The target was an acyl carrier protein from Actinomycetes, possibly a single domain of a longer protein. Its site was a largely helical surface with adjoining loops, where exposed leucines lay among charged side chains.

Target sequence: MSESTTNTDPTAVREWITDQVARYVERDAADIDPDVDLVTYGMDSLRALTLSATIEDEFGLEVDESLAWDHRTVNAITQVLLAELARV

Starting minibinder: PSDEEIIKIAKEILNILKIQINILEKIVKKIGKPSFNPFLDFIYDFRKELDEVMKEEDAEILERRLEILIDIFKALVKAFIRKLIKEIEKELQ

Folding the sequences together gives this model.
């Protein structure tokens, strides 16, 4: 039985975002503090652009290219994404 | 495939990406509009990272970093095309 756990569940969305960030900055997901500015982990503007594009593809949304750069932390990105998901 | 085969293929793909980023740079420069200047910064940063990945000698690390570079290149092209379409629409309407 196939089930998407990343759709609208807030915890699943945050965990998915954490996993993508960890992949792009090459760190263990367990090491990513959701309230720490991602630049601390090596996030840069290219990786943030890419994370925003990855979010668009996963959730079928159009999001601002600067979403992941402007919102600085996993928790902030998650909250913006959850708000966008609630509108659709 | 052996580590040597993985490294060979990965570096061939990196050379293709290098050609593609150089083409993108030429296009951005031909447009010549200041609103496209952030793409020159993105291209500069991408080329720097590509050159560092090209030095990698561990097959597993090289493959992982190549996958990241491919995702970055795709996002960069997507952003560029979206910007270009918006500029064309602005001039027509």
């Amino acid at each position: 039985m196939s089930e998407s756990t990343t759709n609208t569940d807030p915890t699943a969305v945050r965990e998915w975002i954490t996993d993508q960030v960890a992949r792009y900055v090459e760190r263990d997901a367990a090491d990513i503090d959701p309230d720490v500015d991602l630049v601390t982990y090596g996030m840069d503007s290219l990786r943030a652009l890419t994370l925003s594009a990855t979010i668009e593809d996963e959730f079928g949304l159009e999001v601002d290219e600067s979403l992941a750069w402007d919102h600085r932390t996993v928790n902030a990105i998650t909250q913006v994404l959850l708000a966008e998901l609630a509108r659709v | 495939p052996s580590d040597e085969e993985i490294i060979k293929i990965a570096k061939e793909i990196l050379n293709i990406l290098k050609i593609q980023i150089n083409i993108l740079e030429k296009i951005v420069k031909k447009i010549g509009k200041p609103s496209f200047n952030p793409f020159l910064d993105f291209i500069y940063d991408f080329r720097k990272e590509l050159d560092e990945v090209m030095k990698e000698e561990d097959a597993e690390i090289l493959e992982r970093r190549l996958e990241i570079l491919i995702d970055i290149f795709k996002a960069l092209v997507k952003a560029f095309i979206r910007k270009l379409i918006k500029e064309i629409e602005k001039e027509l309407q």

All structures and binding effects here were model predictions, and experiments might show otherwise.

The starting binder met the target through its second and third helices. Its Phe42, Ile72, Ala75 and Ala79 covered the patch around target Leu46, Leu49 and Thr50, with salt bridges on either side.

The first round tried I72T, which was expected to reduce affinity. Ile72, in the binder's third helix, had rested against target Leu46 and Thr50. Threonine kept the Leu46 contact and hydrogen-bonded to Thr50, but binder Ala75 lost touch with target Leu49. The hydrogen bond probably did not repay the loss of nonpolar bulk.

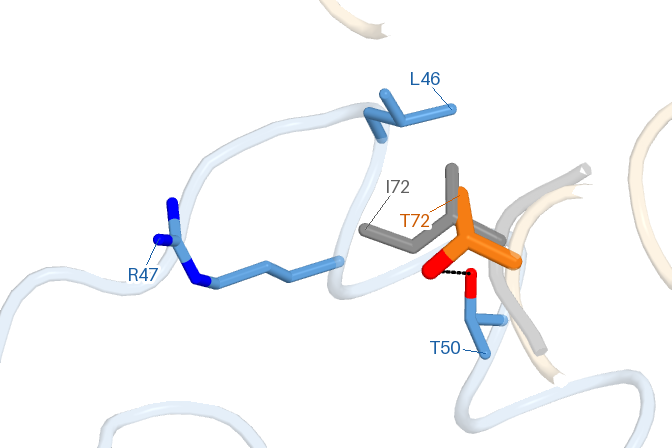
I72T beside target Leu46, Arg47 and Thr50, with the old side chain gray, the new one orange and target residues blue. These views use one predicted model apiece and draw its polar contacts as dashes; the discussion ignores those that don't recur across predictions.

With F42L+R64S+I68R, predicted binding was greatly reduced. In the binder's second helix, Leu42 reached only target Leu46, whereas phenylalanine had also covered Ser45 and Leu49. Ser64 gave up a salt bridge to target Glu26, and Arg68 formed one, but also lay against the positively charged target Arg23. The replacements' separate effects could not be told apart.

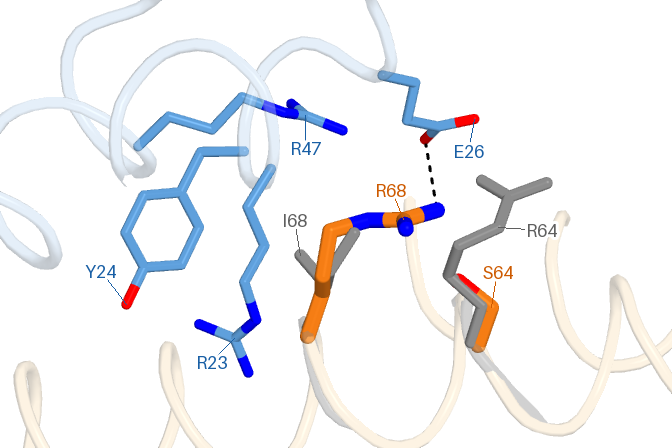
I68R and R64S near target Arg23, Tyr24, Glu26 and Arg47.

A75G+A79L+R82G was expected to reduce affinity sharply, and no reliable complex emerged. Both binder alanines had touched target Leu49, while binder Arg82 had paired with target Glu56 and Glu65. The glycines removed those side chains at 75 and 82 and may also have loosened the helix.

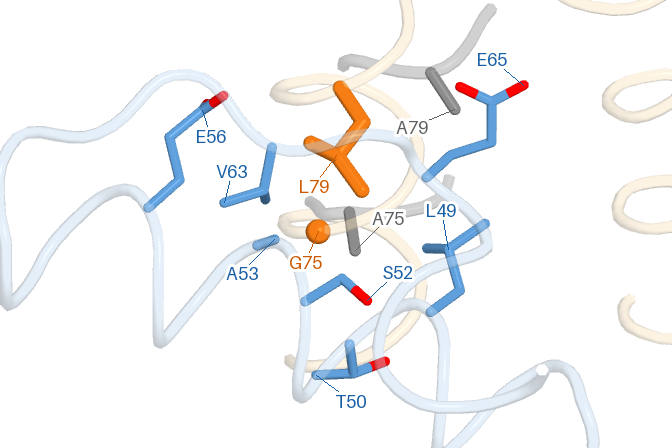
A79L and A75G near target Leu49, Thr50, Ala53 and Glu56.

Predicted binding was reduced by K78Y. The binder's lysine had formed salt bridges with target Glu56 and Asp57, whereas tyrosine merely leaned on Glu56. This acidic edge apparently suited a positive charge better than an aromatic ring.

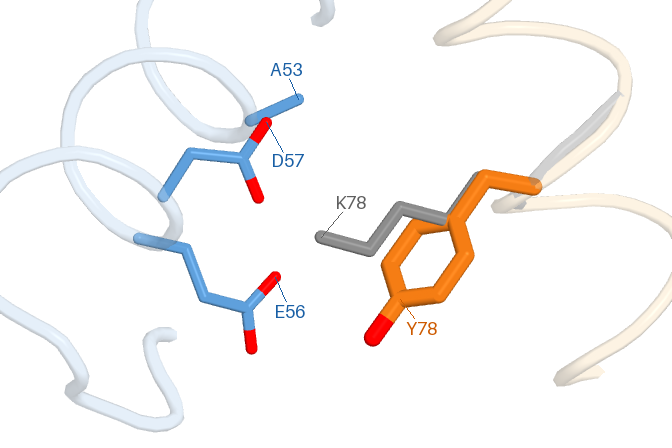
K78Y with target Ala53, Glu56 and Asp57.

F46S+A75L+A79I greatly reduced predicted binding and left the binder's placement uncertain. Binder Phe46 had only grazed target Leu46, but the two alanines sat directly against target Leu49. Larger, branched side chains may have crowded that close approach.

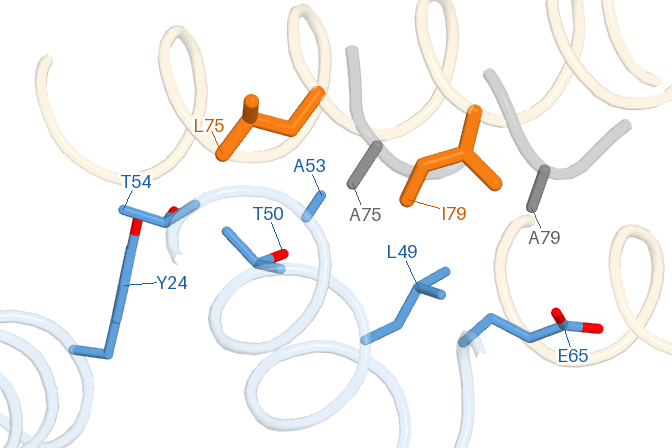
A75L and A79I near target Tyr24, Leu49, Thr50 and Ala53.

For R65Q+D71N+I72L, predicted binding also fell steeply, with no dependable bound arrangement. Binder Arg65 had paired with target Glu26, and binder Asp71 with target Arg23. Neutral amides cannot form such salt bridges, though reshaping the side chain over target Leu46 and Thr50 could have contributed too.

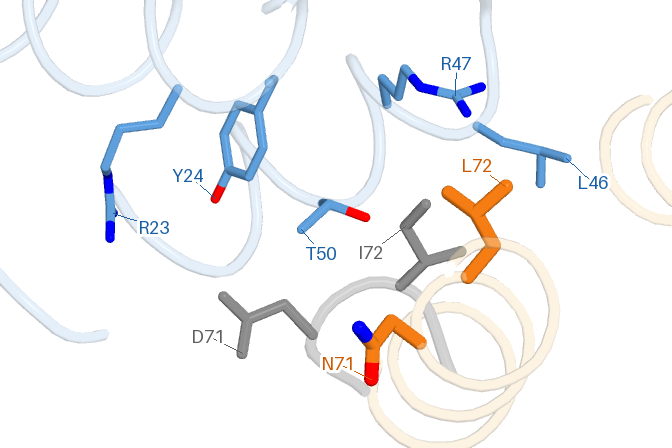
I72L and D71N near target Arg23, Tyr24, Leu46 and Thr50.

I72M was expected to enhance affinity and became the best design so far. Methionine kept isoleucine's contacts with target Leu46 and Thr50 and extended to Arg47. Binder Phe46 also settled against target Leu46, and binder Asp71 against target Tyr24. A longer, flexible, uncharged side chain seemed to fill this space better.

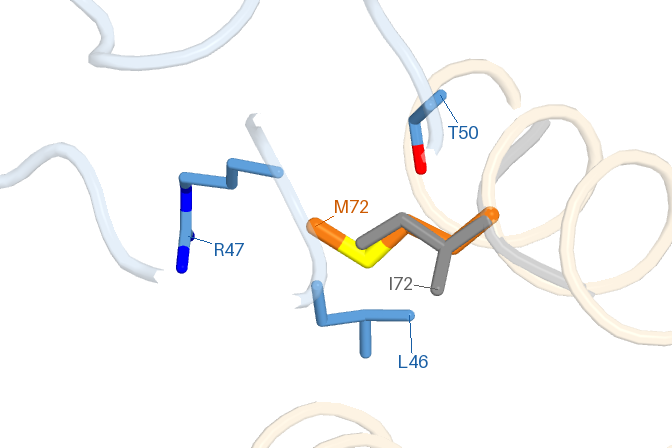
I72M with target Leu46, Arg47 and Thr50.

On that methionine background, F42V+E49D+I68L was expected to reduce affinity substantially. Binder Val42 touched only target Leu46, leaving Ser45 and Leu49. Binder Asp49 preserved the salt bridge to target Arg47 but lay near the like-charged target Asp44. Binder Leu68 added contact with target Arg23, while binder Asp71 lost its hydrogen bond and packing with target Tyr24. Thinner coverage in both regions may explain the decline.

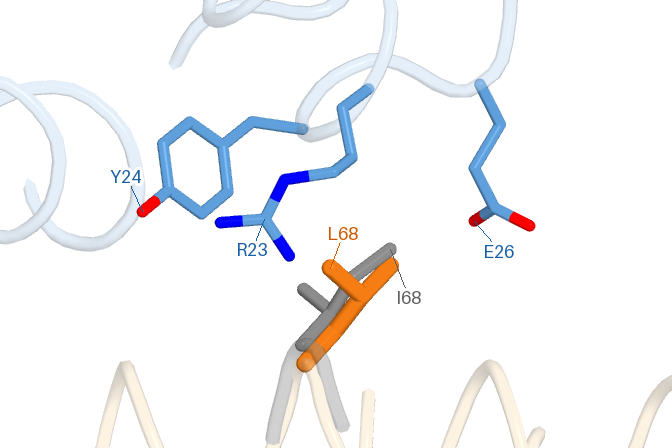
I68L with target Arg23, Tyr24 and Glu26.

The next round, D71V, reduced predicted binding. Valine still touched target Tyr24, but it could supply neither the aspartate's hydrogen bond to that residue nor its salt bridge to target Arg23. Binder Ile68 and Ala75 also slipped from target Glu26 and Leu49, respectively. The carboxylate probably helped hold the third helix in place.

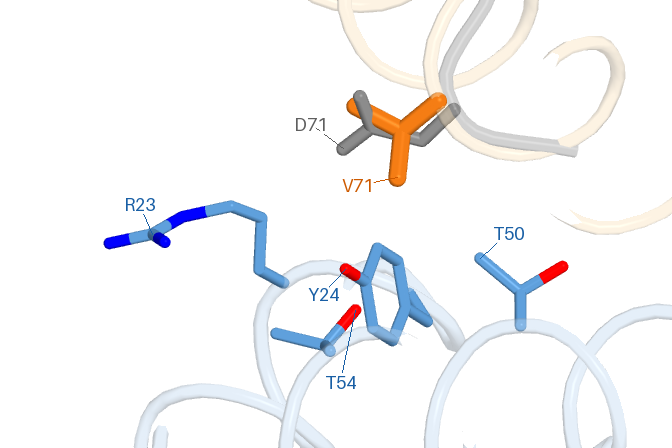
D71V near target Arg23, Tyr24, Thr50 and Thr54.

Predicted binding was essentially unchanged by F46M+M72K+A79F, which was not carried forward. Binder Met46 maintained contact with target Leu46, and binder Phe79 spread beyond target Leu49 to Ser52, Ala53, Glu56 and Glu65. Binder Lys72 still covered target Leu46 and Thr50, but brought positive charge near target Arg47, whose salt bridge with binder Glu49 disappeared. Gains and losses may have cancelled.

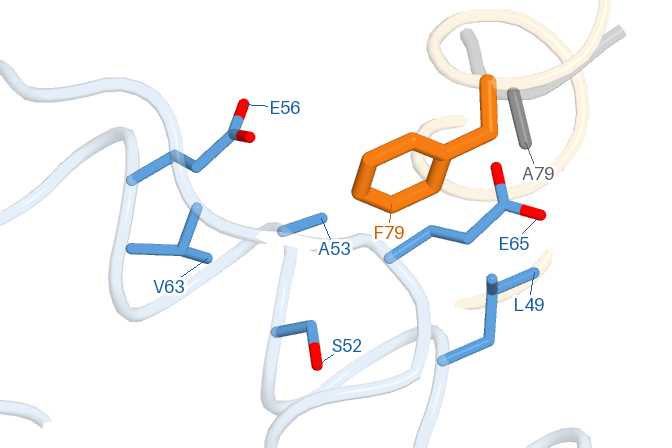
A79F with target Leu49, Ser52, Ala53, Glu56 and Glu65.

E49D+M72R+L76F was expected to reduce affinity greatly, and the complex could not be modelled with confidence. It shortened the binder's partner for target Arg47, put a positive charge in place of the methionine touching that arginine, and enlarged binder Leu76, which had just brushed target Leu49. Repulsion and crowding were both plausible causes.

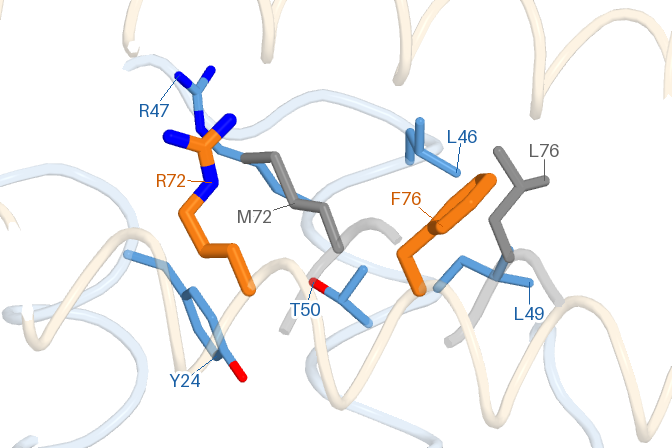
M72R and L76F near target Leu46, Arg47, Leu49 and Thr50.

With F39Y+E52K+E67S, predicted binding was improved, and this became the best design so far. None of these binder positions had made steady contact before. Ser67 now hydrogen-bonded to target Arg23, Tyr39 lightly touched target Glu65, and Lys52 stayed clear. Binder Ile68 gained contact with target Arg23 and lost it with Glu26. The new hydrogen bond may have helped, as might a less negative binder facing an acidic target, but no replacement was tested alone.

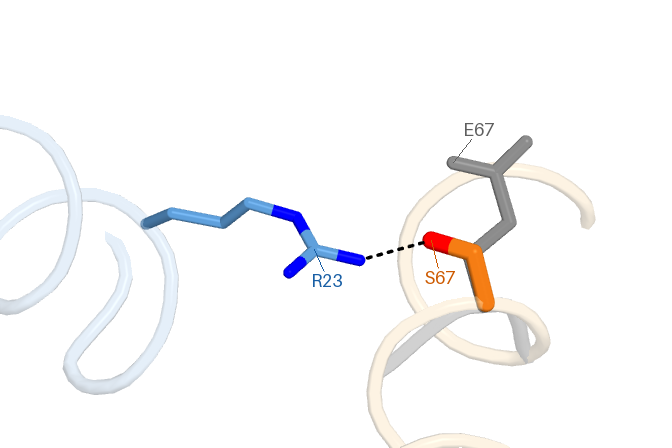
E67S with target Arg23.

Added to that design, R64I left predicted binding about the same and was not kept. The binder's arginine had formed a salt bridge with target Glu26, while isoleucine made no lasting contact. Neighboring binder Arg65 still paired with that glutamate, perhaps making Arg64 redundant.

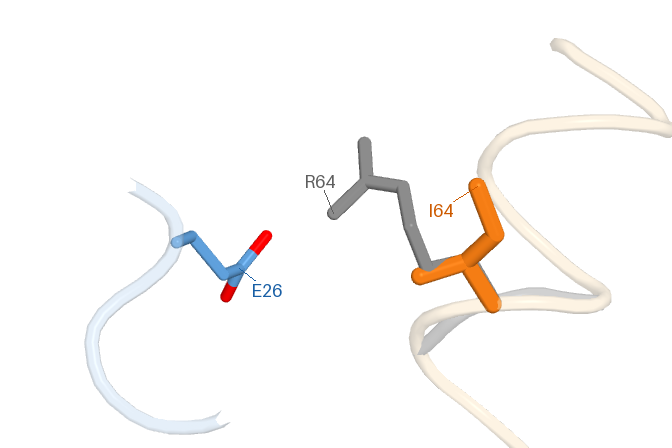
R64I near target Glu26.

M72R by itself was expected to reduce affinity severely. Unlike methionine, the arginine missed target Leu46 and set its charge beside target Arg47. Binder Glu49 lost its salt bridge to that residue, and binder Asp45 lost contact with target Leu46. Repulsion together with poorer coverage of the leucine was a likely explanation, since the better-tolerated lysine variant had kept position 72 on Leu46, albeit alongside other replacements.

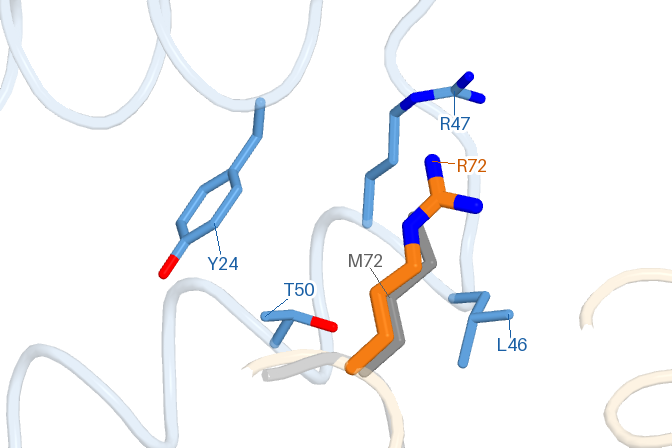
M72R with target Tyr24, Leu46, Arg47 and Thr50.

Predicted binding hardly moved with Y39M, so the tyrosine stayed. Its faint contact with target Glu65 vanished, as did the contact between binder Ala79 and target Leu49. The tyrosine ring therefore appeared to contribute little.

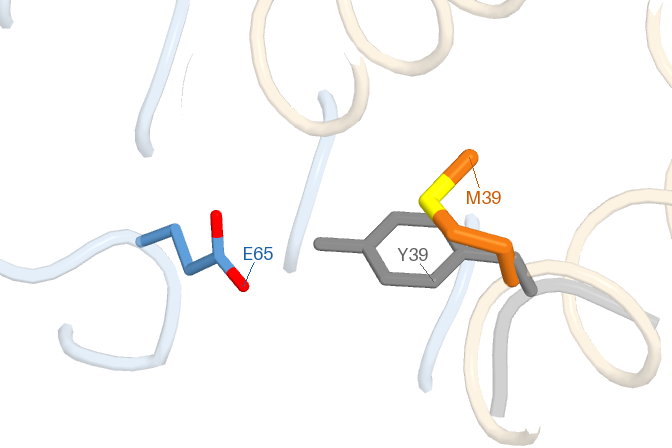
Y39M near target Glu65.

F42L alone also left predicted binding roughly unchanged and was not adopted. The binder's leucine retained target Ser45 and Leu46 but no longer reached Leu49. An aromatic ring seemed unnecessary here, suggesting that this replacement did not by itself cause the earlier decline with F42L+R64S+I68R.

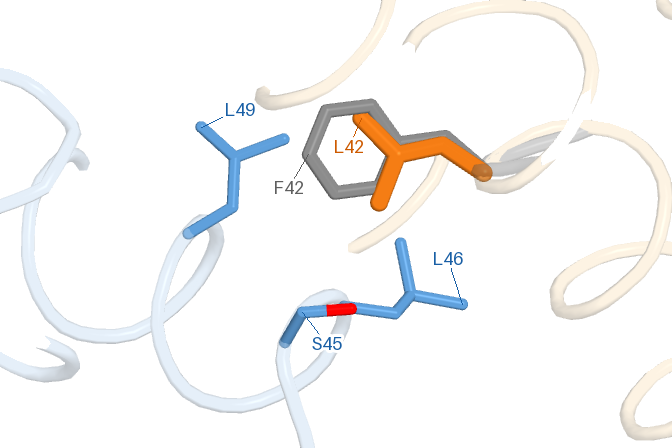
F42L with target Ser45, Leu46 and Leu49.

The best design overall carried F39Y+E52K+E67S+I72M. Its predicted binding was improved over the start, and its interface was modelled with confidence.

Final sequence: PSDEEIIKIAKEILNILKIQINILEKIVKKIGKPSFNPYLDFIYDFRKELDKVMKEEDAEILERRLSILIDMFKALVKAFIRKLIKEIEKELQ

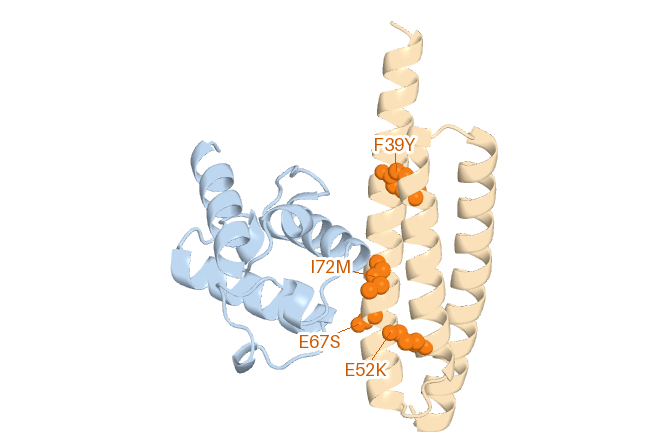
The final complex, with the target pale blue, the binder pale orange and side chains that differ from the start as orange spheres.

Overall, the predictions favored nonpolar cover over target Leu46, Leu49 and Thr50, flanked by complementary charges. Methionine did best at binder position 72, and phenylalanine or leucine served at 42. Alanine suited 75 and 79, although a combination containing Phe79 was tolerated. On one flank, the predictions favored binder Asp71 against target Arg23 and Tyr24, with Ser67 a possible aid and Arg65 facing target Glu26. On the other, they favored binder Lys78 against target Glu56 and Asp57, with binder Arg82 pairing with target Glu56 and Glu62 in the final model. Binder positions 39 and 64 appeared forgiving. The clearest things to avoid were arginine or threonine at 72 and loss of charge at 71 or 78. Glycines at 75 and 82 and branched side chains at 75 and 79 also fared poorly, but were tried only in combinations.